# Nanobody variants against a Microvirga methyltransferase domain-containing protein

The nanobody covered a surface formed mostly by helices and loops on a methyltransferase domain-containing protein from Microvirga, where arginines and aspartates lay among aromatic and aliphatic side chains. All structures were computed, and every binding outcome was inferred from them rather than measured.

Target sequence: MLCFYDLSDEERCRRTASALMAGRTLLERWQALEAEGQNRWARRAQRAADWFIDANITRVLDLGCGTMTLERSLPTFIRYLPSDVVRRDDRTIVCDLNCDLPPKVEADGVACLGLLEYLLDPQQVLTELAGRHRVCVLSYNTTNTLPNLTIRRSHAWFNDFSQFDLERLFERAGWSVDRAERFGPTQMLWLLRTLPH

Starting nanobody: QVQLQESGGGSVQAGGSLKLSCAASGRTDSISKMGWFRQAPGQDREFVATIFKDGSAFYADSVKGRFTISRDNAKNTGYLQMNSLKPEDTAVYYCAAARGPGGDEVGFYDYWGQGTQVTVSS

The predicted pose of the binder on its target:
């Protein structure tokens, strides 16, 4: 099976547009992900782990866990709960966030690393997470740095938020921004906390 | 399935300029971004610059304002114009290409050239 990135950018855009119009997850984007290197996102994962440690998190739900790079950065005293649209190993909580509610598990933290770009309704997902988790570490490639829609669709991204619009979305979903920083050339990374009663 | 070939390296005096080229061949239709890294002796490869197909470009702080990355999509060739060169810019410069988005680290690039030496004397 070809990896999504073995396709031309025109073919990737076409498949993304088709999935978006059909209102479904682009499953073929994820099925061959395990053929990629395991250390690609290690620096982002380490920053997320540091923030979970600083926030005294003891259990982390990792949504869209991929090759579980976050687990490799977490200390052993933080319990790791992986979830993905594809079964990655025996522990994986299989969940398609474009069709189903997030997993109903006990975790004080949730990670959304390389996830929101692929969601049809990110506000709905974040709202559901705010009801169950007190801290979220989240990444996103904003339109502030990568505004070209053709490029965005070539990466299987369904949505197009500026930093400003995304931070307002966080607030509507019940999350306050504790930290925000640029990460690499195109991403932002946020530490989000649920609002008090 | 993508081959990258750098050219344009050499020696210059501090304050001088060089322009590097990187010709891509093979499955070039899958390349979303092209970039440059450099490696000085005894150090890890360091991000220099990257450019997407639409011309959006991003630079390491150490080269911003002095270096300009560009690409010619029709020729599948990337360029790095290096101005106001300093002795600390001395390194082997590597062209890299990636299919996916991502950061400024070596792990985000799928294809690499062999490198070209740039030497800046004081």
């Amino acid at each position: 099976m070809l990896c999504f990135y073995d396709l031309s950018d025109e073919e990737r855009c076409r498949r993304t547009a088709s999935a978006l119009m059909a209102g479904r997850t682009l499953l073929e984007r994820w099925q061959a992900l395990e053929a990629e290197g395991q250390n690609r996102w290690a620096r982002r994962a380490q920053r997320a782990a540091d923030w979970f440690i600083d926030a005294n998190i003891t259990r982390v739900l990792d949504l869209g866990c991929g090759t579980m790079t976050l687990e490799r950065s977490l200390p052993t005293f933080i319990r790791y709960l992986p979830s993905d649209v594809v079964r990655r190993d025996d522990r994986t909580i299989v969940c398609d966030l474009n069709c189903d509610l997030p997993p109903k598990v006990e975790a004080d933290g949730v990670a959304c690393l390389g996830l929101l770009e692929y969601l049809l309704d990110p506000q709905q997902v974040l709202t559901e997470l705010a009801g169950r988790h007190r801290v979220c570490v989240l990444s996103y490639n904003t339109t502030n740095t990568l505004p070209n829609l053709t490029i965005r669709r070539s990466h299987a991204w369904f949505n197009d938020f500026s930093q400003f619009d995304l931070e307002r979305l966080f607030e509507r979903a019940g999350w306050s921004v504790d930290r925000a920083e640029r990460f690499g050339p195109t991403q932002m990374l946020w530490l989000l906390r649920t609002l008090p009663h | 399935q993508v081959q990258l070939q750098e050219s344009g390296g050499g020696s210059v005096q501090a304050g001088g300029s060089l322009k590097l080229s990187c010709a891509a061949s093979g499955r070039t239709d899958s390349i979303s971004k092209m970039g440059w890294f450099r490696q000085a002796p005894g150090q890890d490869r360091e991000f220099v610059a990257t450019i997407f197909k639409d011309g959006s470009a991003f630079y390491a702080d150490s080269v911003k304002g002095r270096f300009t990355i560009s690409r010619d999509n029709a020729k599948n060739t990337g360029y790095l114009q290096m101005n106001s060169l300093k002795p600390e810019d001395t390194a082997v410069y590597y062209c890299a290409a990636a299919r996916g988005p991502g950061g400024d680290e070596v792990g985000f690039y799928d294809y690499w050239g062999q490198g070209t030496q740039v030497t800046v004397s004081s």

Numbering ran sequentially along each chain, not by an antibody scheme. All changes were in the binder's loops, CDR1 to CDR3.

## P to Q at position 101, G to D at position 107

The predicted effect of these CDR3 changes was negative. Binder P101 had rested against target Y5, H155 and W157, while the G107 backbone hydrogen-bonded to target R40. The variant could not be placed reliably, leaving its contacts unknown.

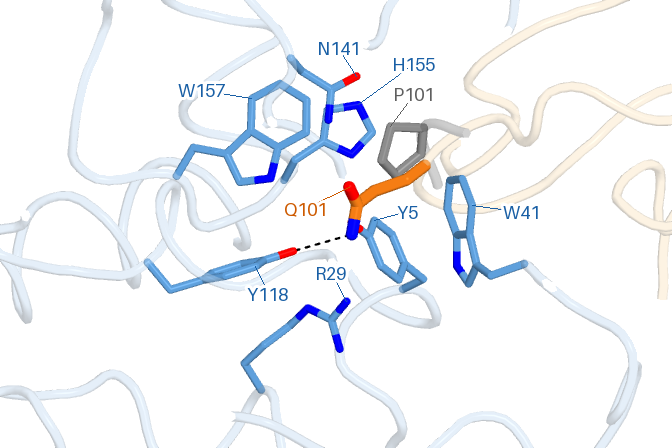
P to Q at position 101, with the old side chain gray, the new one orange and target residues blue, including Y5, H155 and W157. These views use one predicted model apiece and draw its polar contacts as dashes; the text counts only contacts that most of the models share.

## G to Q at position 102, E to D at position 105

With this CDR3 pair, the modelled interface deteriorated. Binder G102 had grazed target W41 and P185 to Q187, and E105 had formed a salt bridge with target R43. No dependable pose emerged, so crowding by glutamine and the shorter reach of aspartate remained only possible explanations.

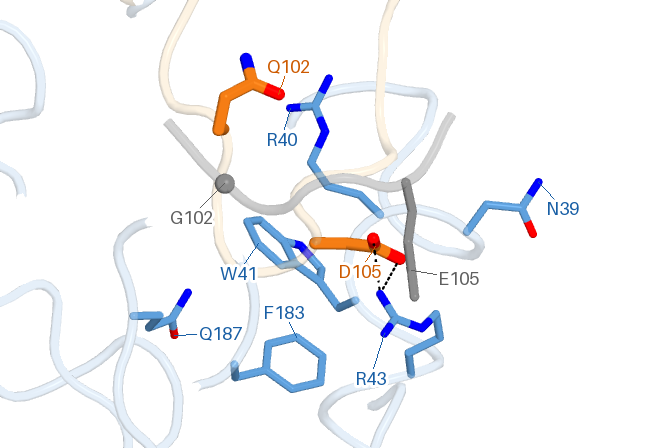
G to Q at position 102 and E to D at position 105, with target W41, R43 and Q187.

## G to F at position 100, D to A at position 110

These CDR3 changes were predicted to weaken binding greatly. Binder G100 had lightly touched target Y5 and H155, and D110 had paired with target R40. Alanine cannot form that salt bridge, and phenylalanine may have distorted the loop, but the variant's placement was uncertain.

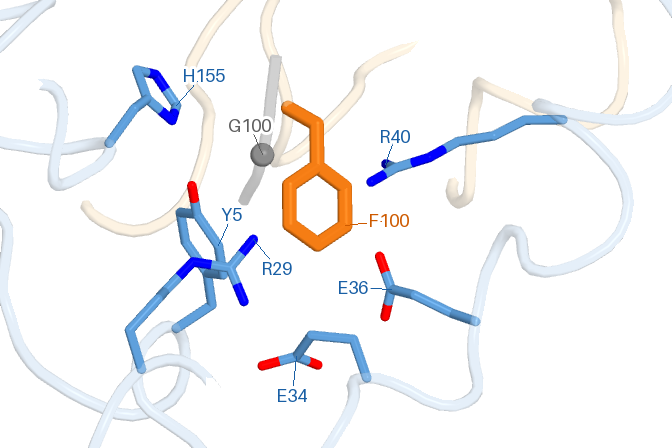
G to F at position 100, with target Y5, R40 and H155.

## K to Y at position 33, F to V at position 108

The modelled interface improved greatly, and this variant became the running best. In CDR1, K33 had lacked a steady partner, whereas Y33 brushed target L146, H155 and T186. In CDR3, F108 had lain against target R40 and W41; V108 kept the tryptophan contact and hydrogen-bonded to R40 through its own backbone.

Binder E105 exchanged its salt bridge for packing against target W41 and hydrogen bonds to the A42 and R43 backbone. Binder D54 and F58 lost packing with target N148 and T145, respectively. The smaller valine may have let CDR3 settle differently, but neither change was tested alone.

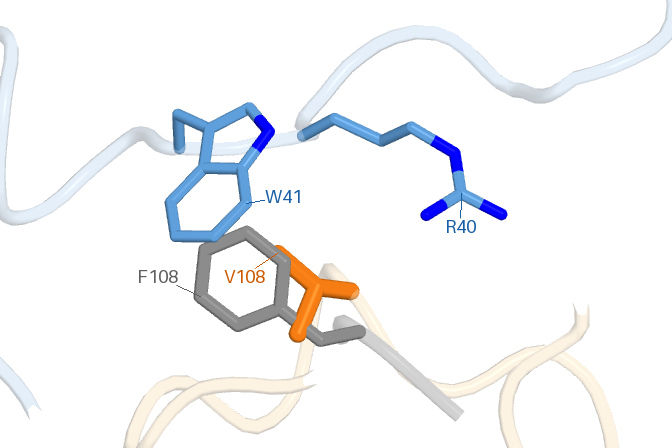
F to V at position 108, with target R40 and W41.

## D to V at position 54, F to P at position 58

This CDR2 pair had a strongly negative predicted effect. Binder D54 had packed against target I151, whereas V54 only skimmed it and N148. Binder F58 had covered target P185 and T186, but proline reached only P185 and may also have strained the backbone.

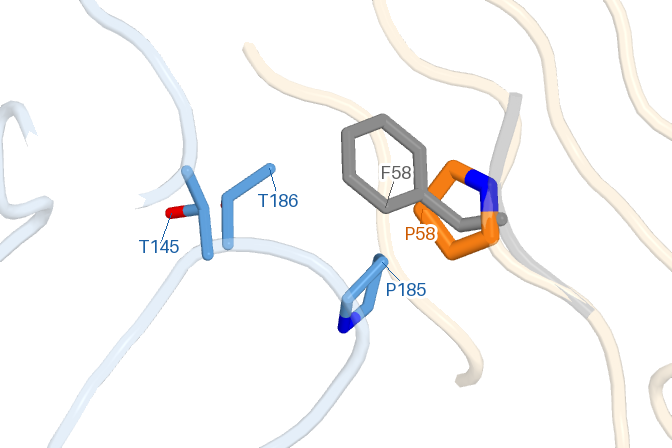
F to P at position 58, with target T145, P185 and T186.

## F to Q at position 58, G to V at position 100

Here the modelled interface deteriorated sharply. Binder Q58 kept target P185 but lost T186. Binder V100 pressed against target Y5, R40 and W41, where glycine had made little contact. Either the lost ring or reduced CDR3 flexibility could have outweighed that added packing.

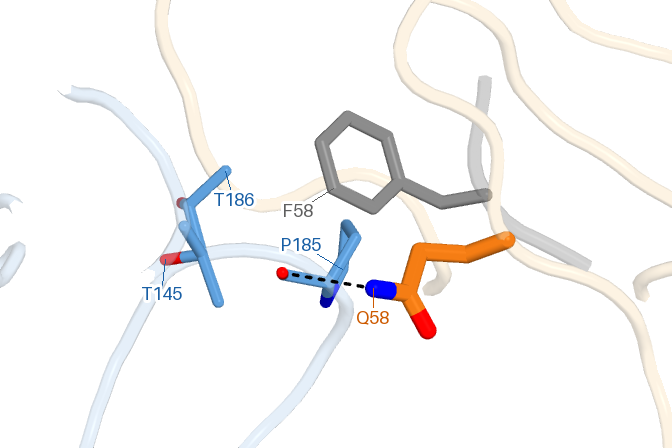
F to Q at position 58, with target T145, P185 and T186.

## F to Y at position 58, V to F at position 108

Together, these changes were predicted to weaken binding substantially. Binder Y58 preserved the ring's contacts and added a hydrogen bond to the target T145 backbone. Restored F108 still met target W41 but lacked valine's backbone bond to R40. Binder G107 regained its bond to that arginine, while E105 recovered its salt bridge and lost contacts with target W41 and the R44 backbone. This partial return to the starting arrangement suggested, without proving, that position 108 was responsible.

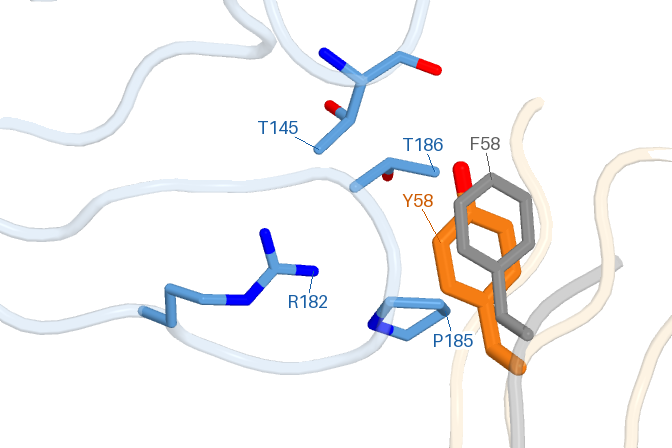
F to Y at position 58, with target T145, P185 and T186.

## F to V at position 58, D to E at position 110

The predicted effect was negative. Binder V58 retained target P185 but not T186. At position 110, the salt bridge to target R40 gave way to contact with target E36, so the longer acid probably met repulsion despite conserving the charge.

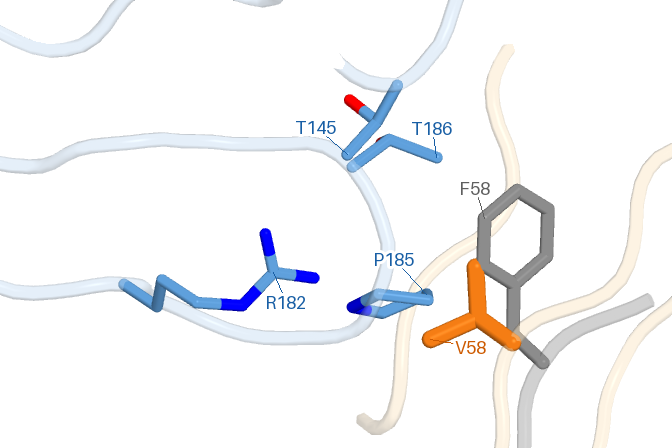
F to V at position 58, with target P185 and T186.

## F to D at position 52, E to Q at position 105

This pair was predicted to weaken binding. In CDR2, F52 had packed against target I151, which aspartate scarcely reached. Binder Q105 held target R43 but lost glutamate's contacts with W41 and the A42 and R44 backbone, perhaps because a neutral amide attracts backbone NH groups less. New contacts between binder D54 and target N148 did not compensate.

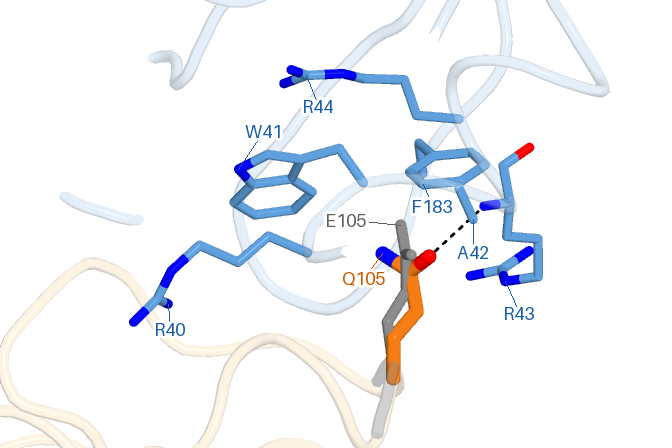
E to Q at position 105, with target W41, A42, R43 and R44.

## D to G at position 54, D to S at position 110

The modelled interface deteriorated with these smaller residues. Neither kept a steady partner, removing packing against target I151 and the salt bridge to target R40. Binder R27 also lost its hydrogen bond to the target D6 backbone.

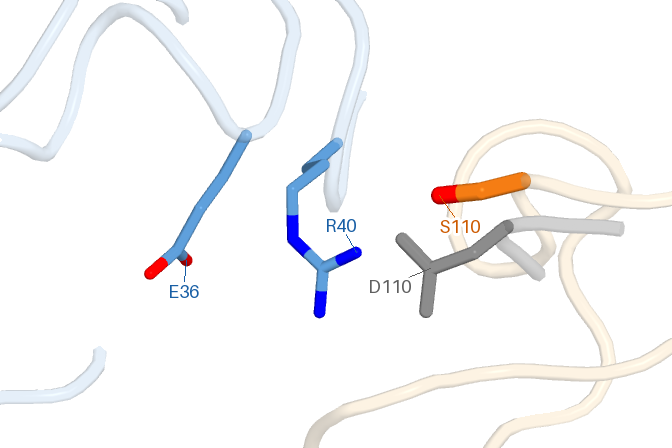
D to S at position 110, with target E36 and R40.

## P to Q at position 101, G to D at position 107, alongside Y33 and V108

On this background the predicted effect was positive, and both changes entered the running best. Binder P101 had contacted target H155 and W157; Q101 lay against W41 and W157 and hydrogen-bonded to N141 and T186. Where G107 had grazed target N39 and R40, D107 packed against R40 and W41, bonded to R40 through its own backbone, and hydrogen-bonded to the W41 and A42 backbone. Binder T50 lost its packing against target P185.

The same pair had been unfavorable in the starting design, so its benefit apparently depended on Y33, V108 or both.

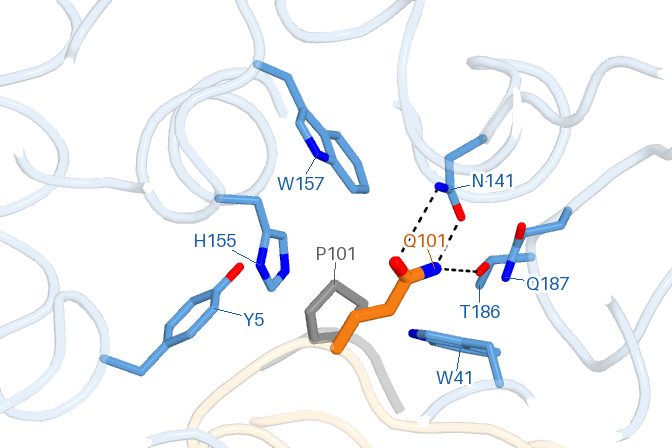
P to Q at position 101, with target W41, N141, W157 and T186.

## S to N at position 32, F to L at position 58

Weaker binding was predicted for this variant. In CDR1, N32 remained at the fringe of target D9 and R12 and also brushed Y5. Binder L58 kept both of phenylalanine's partners, while D54 lost its packing against target I151. These small differences did not clearly explain the outcome.

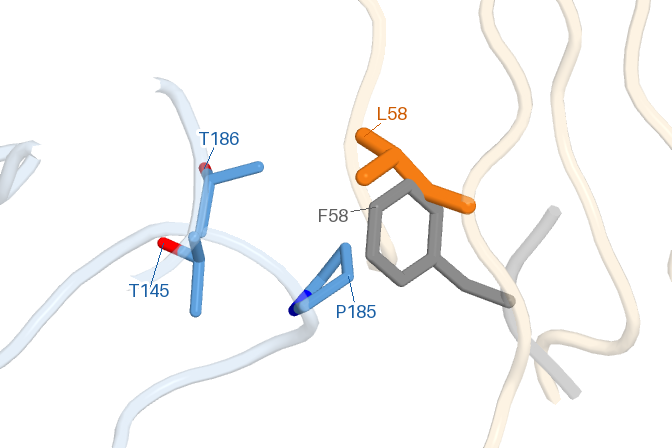
F to L at position 58, with target T145, P185 and T186.

## R to G at position 99, D to Q at position 107

These CDR3 changes had a negative predicted effect. Although close to the like-charged target R40, binder R99 had packed against target Y5, formed a salt bridge with D6 and bonded to the A35 backbone. Glycine kept none of this. In an altered pose, binder Q107 engaged target R40 but lost aspartate's hold on W41 and A42.

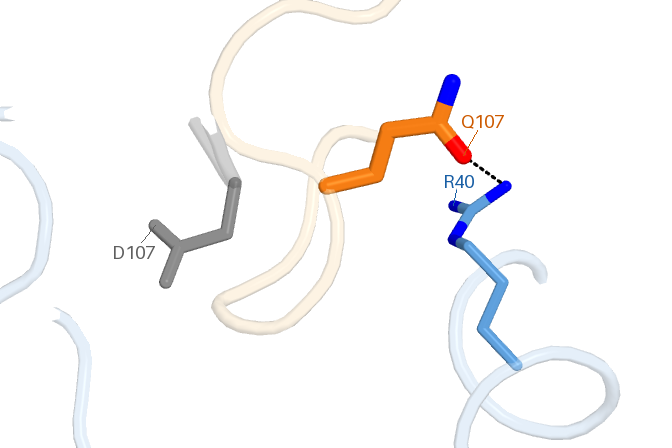
D to Q at position 107, with target R40 and the old binder superimposed on the new pose.

## F to H at position 52, D to T at position 54

The predicted effect was essentially neutral, and the running best was retained. Both new residues packed against target I151, like their predecessors. Binder Q101 gained contact with target H155 but lost its hydrogen bonds to N141 and T186.

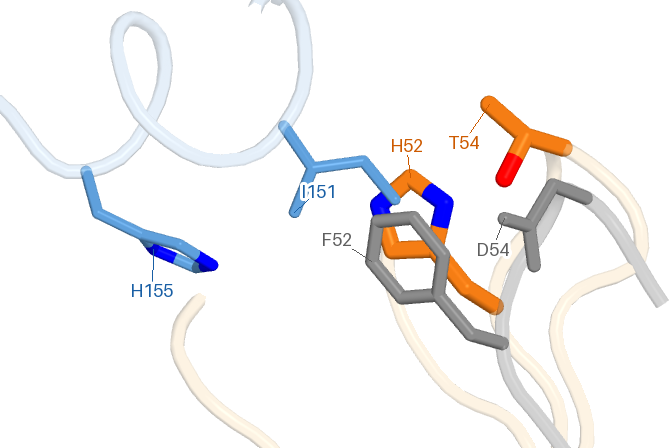
F to H at position 52 and D to T at position 54, with target I151 and H155.

## F to I at position 52

This single change was predicted to strengthen binding and was kept. Both side chains lay against target I151, so the contacts alone did not explain the gain; branched isoleucine may have fitted this aliphatic patch more closely.

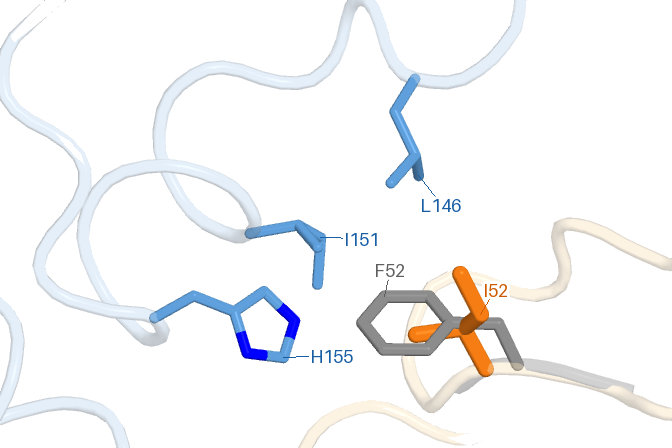
F to I at position 52, with target L146, I151 and H155.

## The resulting design and the target's preferences

The best design overall carried Y33, I52, Q101, D107 and V108. Its interface was confidently modelled and greatly improved over the start.

Final nanobody: QVQLQESGGGSVQAGGSLKLSCAASGRTDSISYMGWFRQAPGQDREFVATIIKDGSAFYADSVKGRFTISRDNAKNTGYLQMNSLKPEDTAVYYCAAARGQGGDEVDVYDYWGQGTQVTVSS

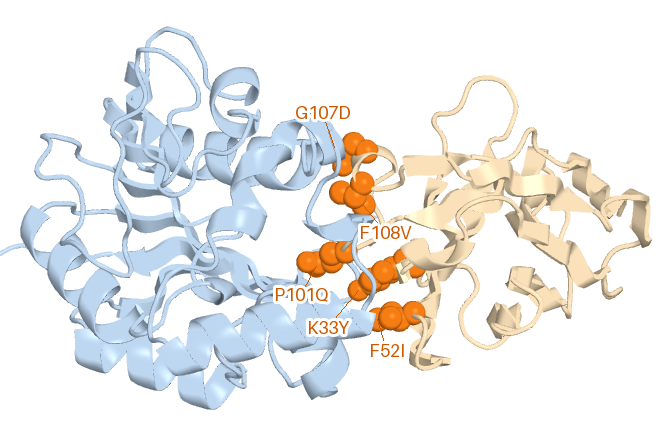
The final complex, with the target pale blue, the binder pale orange and side chains differing from the start as orange spheres.

The predictions favored a CDR3 built around target R40 to R43. Binder D104 and D110 paired with the arginines, E105 and D107 hydrogen-bonded to the target backbone, and compact V108 and polar Q101 met target W41. Basic binder residues K53 and R99 complemented target D9 and D6. In CDR2, aliphatic I52 suited target I151, and aromatic F58 suited target P185 and T186.

The predictions disfavored replacing binder F58, R99, E105 or D110, enlarging G100 or G102, and introducing Q101 and D107 without the Y33 and V108 background. These cautions all came from paired changes; only isoleucine at position 52 was tested alone.